User: What surface does this minibinder cover? Its target is the N-terminal of MaoC-like dehydratase domain-containing protein from Polyangiaceae, possibly just one domain.

Target: MTTPAPGAASGAPHPVKLGPFDAEFLADLPYDPSVLFFDELLEVDAARSLVRCRMPTDRPMPLVDAQRAHPLLHPRHVAGAILVHATGMLGFVHAYHLLGLRHREGWIGYGTNIHRVVFRKLVQPGAPIEATCVATRSRLGVKRHMIRYEFEFRHEGSVCYEGDQTAVWMRVQDVPAMDSRAELGESERSLA

Starting binder: SPVKFFILILIFINEDGEIPKVQSFFLPFDDEEELKELLRFVLEDFIRDSSSYGDGEFVIEVSQADGELSEEELDDILEMAQDILSELLS

Predicted starting complex, target first:
Amino acid sequence: MTTPAPGAASGAPHPVKLGPFDAEFLADLPYDPSVLFFDELLEVDAARSLVRCRMPTDRPMPLVDAQRAHPLLHPRHVAGAILVHATGMLGFVHAYHLLGLRHREGWIGYGTNIHRVVFRKLVQPGAPIEATCVATRSRLGVKRHMIRYEFEFRHEGSVCYEGDQTAVWMRVQDVPAMDSRAELGESERSLA
Amino acid sequence: SPVKFFILILIFINEDGEIPKVQSFFLPFDDEEELKELLRFVLEDFIRDSSSYGDGEFVIEVSQADGELSEEELDDILEMAQDILSELLS
Repeated sequence: MTTPAPGAASGAPHPVKLGPFDAEFLADLPYDPSVLFFDELLEVDAARSLVRCRMPTDRPMPLVDAQRAHPLLHPRHVAGAILVHATGMLGFVHAYHLLGLRHREGWIGYGTNIHRVVFRKLVQPGAPIEATCVATRSRLGVKRHMIRYEFEFRHEGSVCYEGDQTAVWMRVQDVPAMDSRAELGESERSLA
Repeated sequence: SPVKFFILILIFINEDGEIPKVQSFFLPFDDEEELKELLRFVLEDFIRDSSSYGDGEFVIEVSQADGELSEEELDDILEMAQDILSELLS
């Protein structure tokens, strides 16, 4: 009778390359990379279920470029809507790199709820944001995962955003056609 | 069968009749056993998160997300959630 060999690596996670996101990840992302907002993977820590990414703010951004400047009453800033969207993008980074989920294999994620969100300060564009996503509770199933995350965004050395949010990840077998209006085929309006 | 969605609302009411915590959830339904596990997950979290507000009671509401579930299906989901809540509080 032999005991299992210590250090058997058959189920161990593979090292993840840090830095710019690779082309395979970007191709699997269900969003155009222009709204990923993050340009670098700074840290992946399987033991803490953590990813950390860099968001530059020194280049054009939707919802920032459209702001009309009012320097005292409404200064130009990285809009809070961008930060909330970015938590979803971090969810995809986490799912891909730590959970091995692939959109091309039928995995999709939805936010189910926000437990708490706190905006700590306005973010003046310029310095990059460093954003951390940690799964604090996970239920991993065959067709569904339920994951609670904590998010922390830092800008110029201090916290600008904190989030406590839950998402469900679903494996779907048949993805709807790219244009769901076309599923009607012979449109109901053509019945006339 | 296609995945349907519903809205679950969890409400904590403290001993003074105040509502210090309310949370809504957008949840999928396509498999009763998977749904039970998702309901258990969110109910466990809500109970745990509510403990800082002292003693009280929990109220569950279930409603349509996009109108694809029948009233009977919504009632069945509510009963399932109530049963799980009862189990967790026992």

Advisor: It covers a patch of strands. The binder's second strand runs beside target Tyr110, Thr112 and Asn113. Its first helix lies over target Met146 and Val168, with acidic side chains facing target Arg137, Arg139, Arg144 and Arg148. All structures and binding effects here are computed, with no experimental measurements behind them.

User: Each mutant is built on the incumbent, the best design so far, and compared with it. What do the binder changes p.Phe25Lys and p.Leu27Gln do?

Advisor: This mutant is predicted to bind more weakly, so the starting design stays. Lys25 still rests against target Asn113, but Gln27 gives up leucine's contact with target Thr112. The backbone hydrogen bond between binder Phe26 and that threonine also goes, suggesting that these polar replacements loosen the strand pairing.

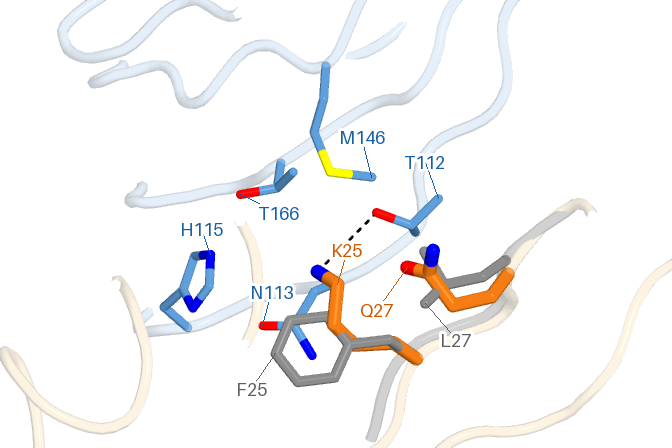
Changes p.Phe25Lys and p.Leu27Gln near target Thr112, Asn113 and Met146, with old side chains gray, new ones orange and target residues blue. These views use one predicted model apiece and draw its polar contacts as dashes; the text goes by what most predictions agree on, which may be fewer bonds.

User: What about p.Gln23Trp with p.Phe25Tyr?

Advisor: The pair is predicted to be helpful, and this mutant becomes the incumbent. Binder Gln23 touched target Asn113 and hydrogen-bonded to the Ile114 backbone; tryptophan instead lies against target His115. Tyr25 extends phenylalanine's contact with target Asn113 to Thr112 and His115, while binder Phe26 gains contact with target Tyr110. Broad rings plausibly cover this strand better, though neither change is tested alone.

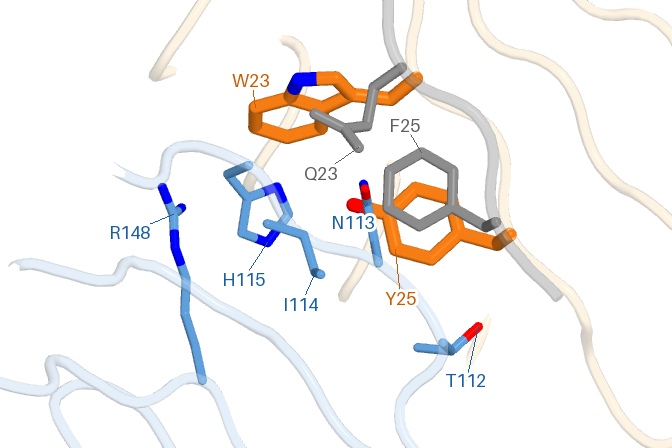
Changes p.Gln23Trp and p.Phe25Tyr beside target Thr112, Asn113 and His115.

User: How do p.Asn14Asp, p.Phe26Asn and p.Asp66Tyr fare?

Advisor: Together they are expected to hurt. Binder positions 14 and 66 make no lasting target contact. Asn26 hydrogen-bonds through its backbone to target Thr112 but lacks phenylalanine's packing and hydrogen bond with target Tyr110, a likely cost.

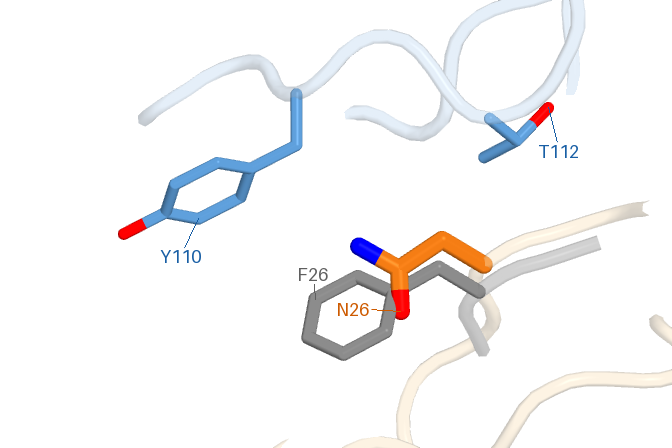
Change p.Phe26Asn with target Tyr110 and Thr112.

User: And p.Asn14Asp and p.Phe26Asn with p.Met80Ile?

Advisor: That mutant is expected to be a much weaker binder. Asn26 again loses target Tyr110 and now only grazes Thr112. Binder position 80, in the second helix, is off the interface, so the contacts do not establish why this drop is steeper.

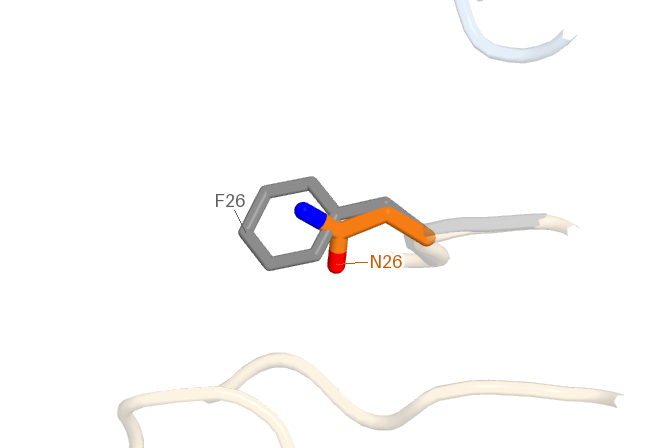
Change p.Phe26Asn, with the old binder laid onto the new pose and no target residue close enough to draw.

User: What happens with p.Ser24Thr, p.Leu38Phe and p.Val42Ala?

Advisor: The mutant is predicted to bind more tightly and takes over as incumbent. On the binder's first helix, Leu38 contacted only target Met146 in the previous incumbent; phenylalanine reaches target Arg144 and Val168 too. Thr24 and Ala42 remain marginal contacts, like their predecessors. The larger ring may fill this greasy patch better, but the three changes share the credit.

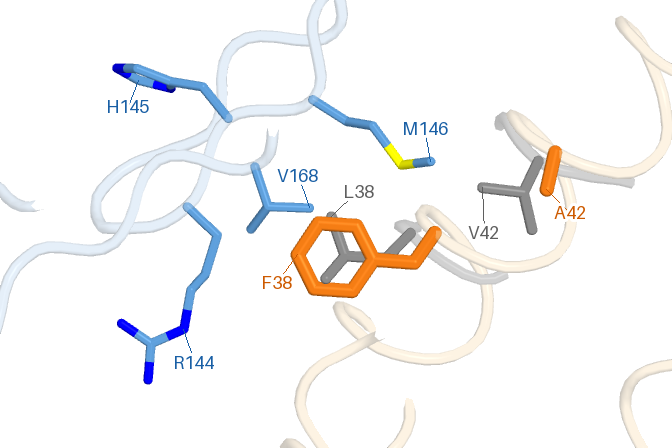
Changes p.Leu38Phe and p.Val42Ala near target Arg144, Met146 and Val168.

User: How about p.Glu18Asp, p.Trp23Gln and p.Ser63Phe?

Advisor: These are predicted to be harmful as a set. Restoring glutamine at binder position 23 trades tryptophan's packing on target His115 for glancing contacts, a plausible cause. Positions 18 and 63 of the binder have no persistent contact either way.

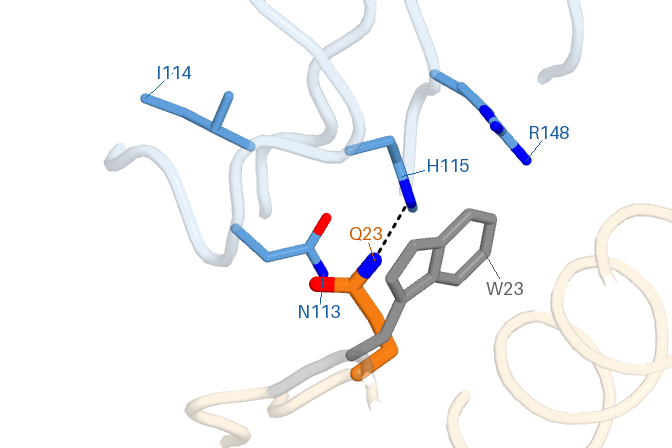
Change p.Trp23Gln near target Asn113, Ile114 and His115.

User: What do p.Phe5Trp, p.Trp23Glu and p.Phe38Leu give?

Advisor: They give an expected weaker binder. Trp5 adds target Met170 to its Tyr110 contact, and Glu23 hydrogen-bonds to target Asn113 and His115. However, Leu38 loses target Arg144 and Val168, and binder Phe26 leaves target Tyr110. The lost aromatic packing may outweigh the gains.

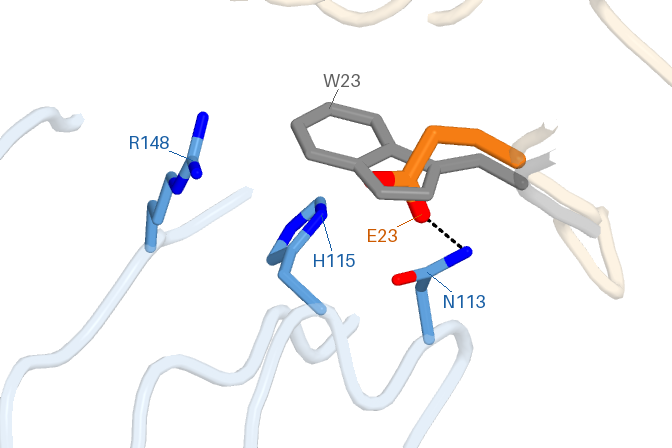
Change p.Trp23Glu with target Asn113, His115 and Arg148.

User: And p.Tyr25Lys, p.Phe38Val and p.Glu44Lys?

Advisor: This mutant is predicted to bind far more weakly, with no reliable placement on the target. It removes the rings that contacted target His115, Met146 and Val168, and puts a positive charge where binder Glu44 paired with target Arg137. Lost packing and repulsion could both contribute.

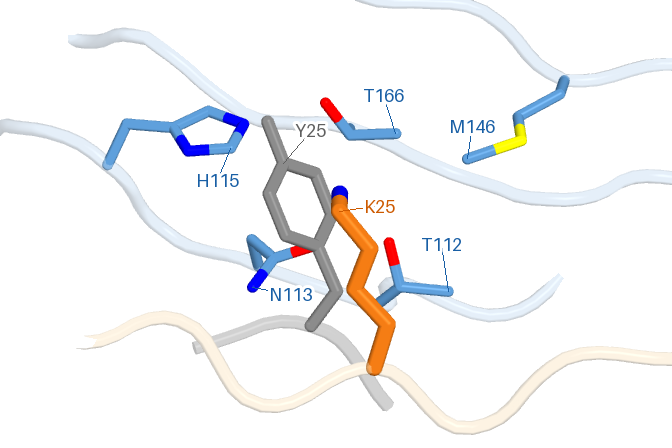
Change p.Tyr25Lys with target Asn113, His115 and Met146.

User: What is the effect of p.Glu37Asn, p.Phe38Tyr and p.Phe41Leu?

Advisor: They are expected to hurt badly. Tyr38 keeps phenylalanine's contacts and adds a hydrogen bond to target Arg144, but neutral Asn37 forfeits the salt bridge to target Arg139. Binder Phe41 spanned target Arg137 to Arg139 and Met146 to Arg148; leucine retains only Ser138, Arg139 and Met146. It seems too small to bridge this surface.

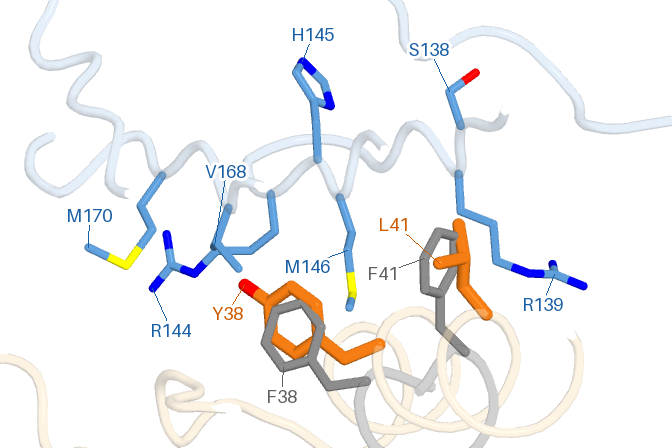
Changes p.Phe41Leu and p.Phe38Tyr near target Ser138, Arg139, Arg144 and Met146.

User: What about p.Phe26Val, p.Phe38Tyr and p.Asp45Tyr?

Advisor: The combination is predicted to be very harmful, and the model finds no convincing complex. Valine removes the ring that lay on target Tyr110, and Tyr45 cannot make aspartate's salt bridges to target Arg137 and Arg148. Either loss could matter, and Tyr38's share is unknown.

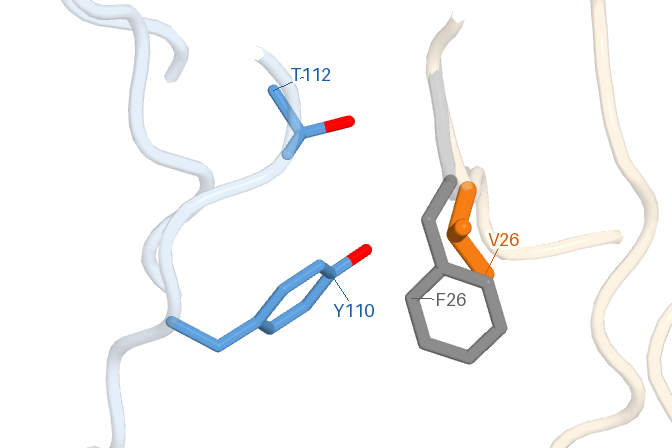
Change p.Phe26Val, laid onto the earlier design's pose, with target Tyr110 and Thr112.

User: How does the binder respond to p.Leu27Phe, p.Glu34Asp and p.Asp49Tyr?

Advisor: It is predicted to bind much more weakly, and its position becomes uncertain. Binder Leu27 contacted target Met146, while binder Glu34 and Asp49 paired with target Arg139 and Arg148 respectively. Phenylalanine may crowd the first site, a shorter acid may not reach the second, and tyrosine removes the charge at the third.

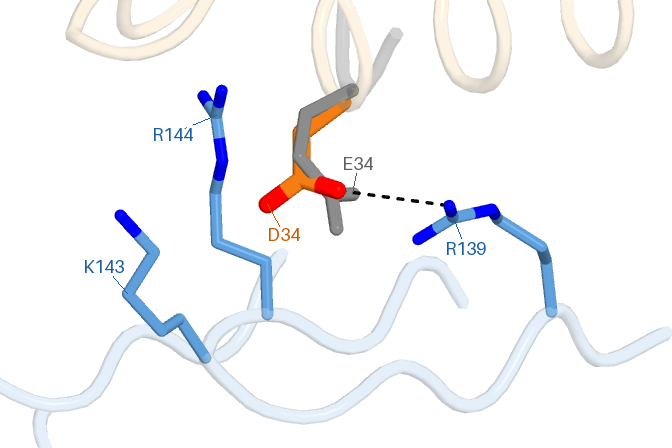
Change p.Glu34Asp near target Arg139, Lys143 and Arg144.

User: And p.Leu27Pro, p.Glu34Gln and p.Glu37Leu?

Advisor: A far weaker binder is expected. Both salt bridges to target Arg139 vanish with the glutamates. Pro27 loses leucine's contact with target Met146, and proline generally fits strands poorly. The binder shifts, taking its Phe26 off target Tyr110.

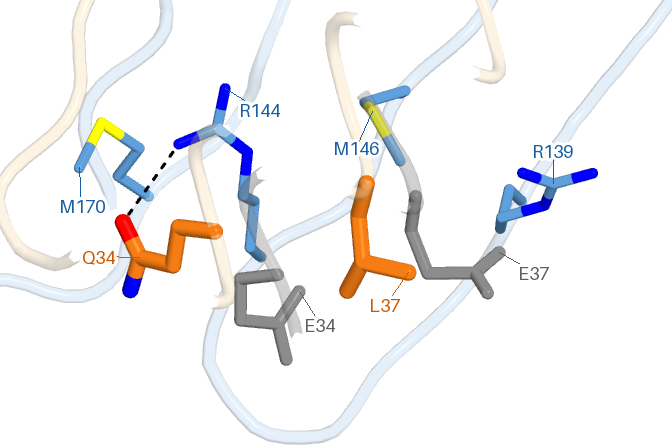
Changes p.Glu34Gln and p.Glu37Leu near target Arg139, Arg144 and Met146.

User: What do p.Asp30Lys and p.Glu34Ile do?

Advisor: They are predicted to be strongly harmful, leaving no dependable binding mode. Binder Asp30, in a loop, formed a salt bridge with target Arg144, and binder Glu34 with target Arg139. Reversing one charge and removing the other probably spoils the match to this positive surface.

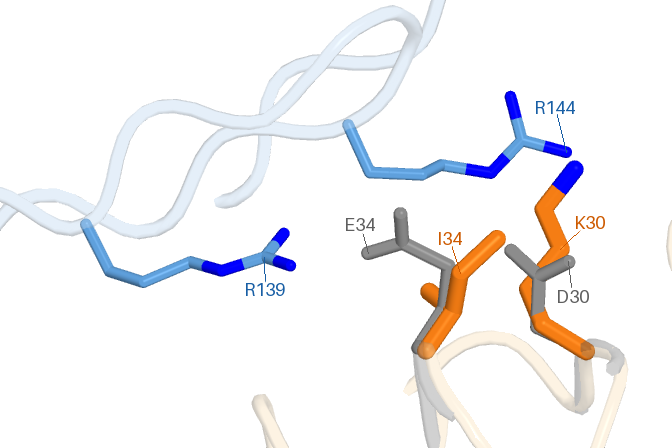
Changes p.Asp30Lys and p.Glu34Ile, laid onto the earlier design's pose, with target Arg139 and Arg144.

User: How about p.Trp23Phe with p.Glu44Met?

Advisor: This pair is expected to hurt. Phe23 still lies against target His115, though with a smaller ring. Met44 only brushes target Arg137, where glutamate formed a salt bridge, so the missing charge is the more evident suspect.

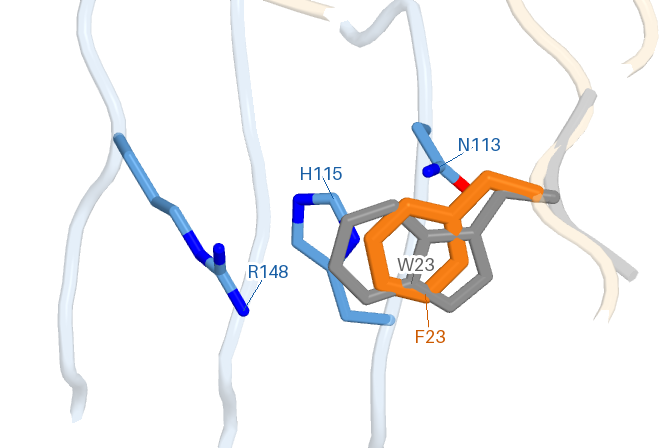
Change p.Trp23Phe, with the old binder laid onto the new pose, near target Asn113, His115 and Arg148.

User: What comes of p.Ile19Val, p.Val22Gln and p.Asp66Tyr?

Advisor: These changes are expected to help, and the mutant is the new incumbent. They sit in a binder loop, the second strand and the third strand, none in sustained contact with the target before or after. The contacts do not explain the gain.

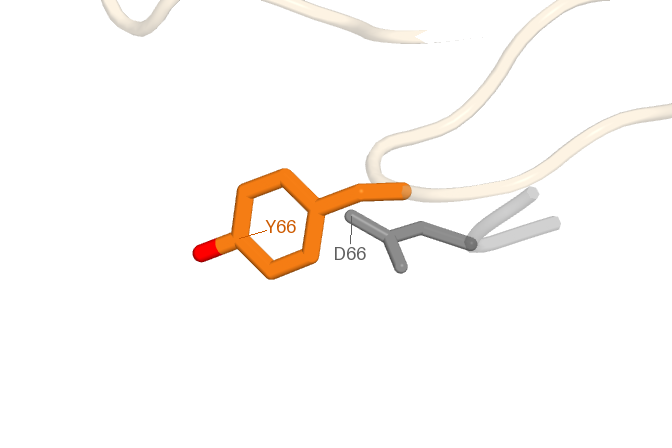
Change p.Asp66Tyr, with no target residue close enough to draw.

User: And p.Phe26Gln, p.Phe41Met and p.Asp45Glu?

Advisor: The mutant is predicted to bind far more weakly. Glu45 preserves both salt bridges, but Gln26 loses target Tyr110, and Met41 loses target Ser138 and the backbone hydrogen bond to target Arg137. Flexible chains seem to be poor substitutes for these two rings.

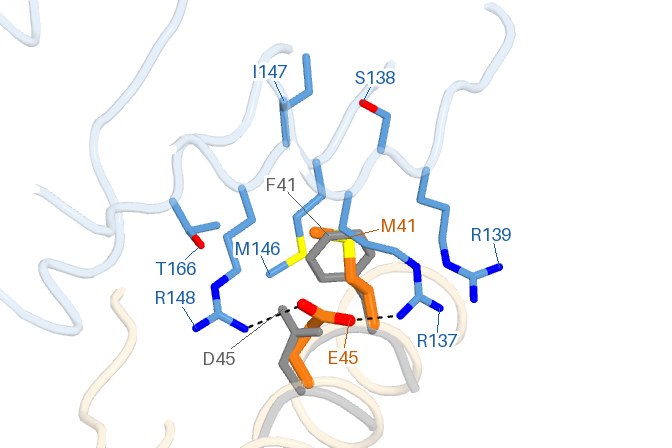
Changes p.Phe41Met and p.Asp45Glu near target Arg137, Arg139, Met146 and Arg148.

User: Which design is best overall?

Advisor: The incumbent, which is predicted to bind far more tightly than the start, with a confidently modelled interface. It carries p.Ile19Val, p.Val22Gln, p.Gln23Trp, p.Ser24Thr, p.Phe25Tyr, p.Leu38Phe, p.Val42Ala and p.Asp66Tyr.

Final binder: SPVKFFILILIFINEDGEVPKQWTYFLPFDDEEELKEFLRFALEDFIRDSSSYGDGEFVIEVSQAYGELSEEELDDILEMAQDILSELLS

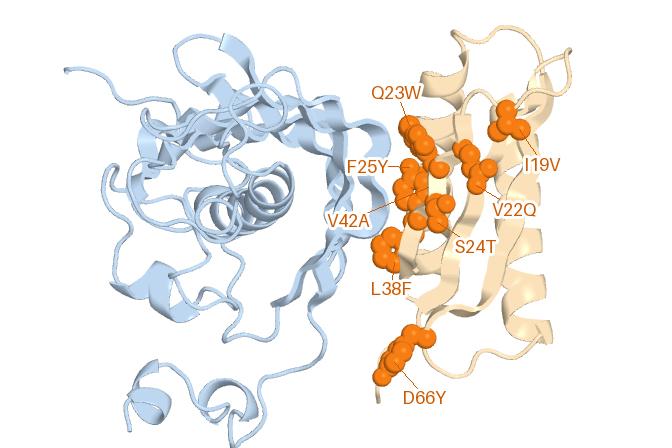
The whole final complex, with the target pale blue, the binder pale orange and side chains that differ from the start as orange spheres.

User: So what does this target want from a binder?

Advisor: The predictions favor aromatic packing bordered by negative charge. On the binder's strand, Trp23 and Tyr25 cover target His115, Leu27 meets target Met146, and Phe26 lies on target Tyr110 while pairing its backbone with Thr112. On the helix, Phe38 and Phe41 cover target Met146 and the neighboring arginines.

They also favor acids opposite those arginines: binder Asp30 for target Arg144, binder Glu34 and Glu37 for target Arg139, and binder Glu44, Asp45 and Asp49 for target Arg137 and Arg148.

They disfavor replacing the rings with smaller or flexible side chains, putting proline in the pairing strand, and neutralizing or reversing the acids. Because every mutant combines changes, these patterns are firmer than any claim about one position.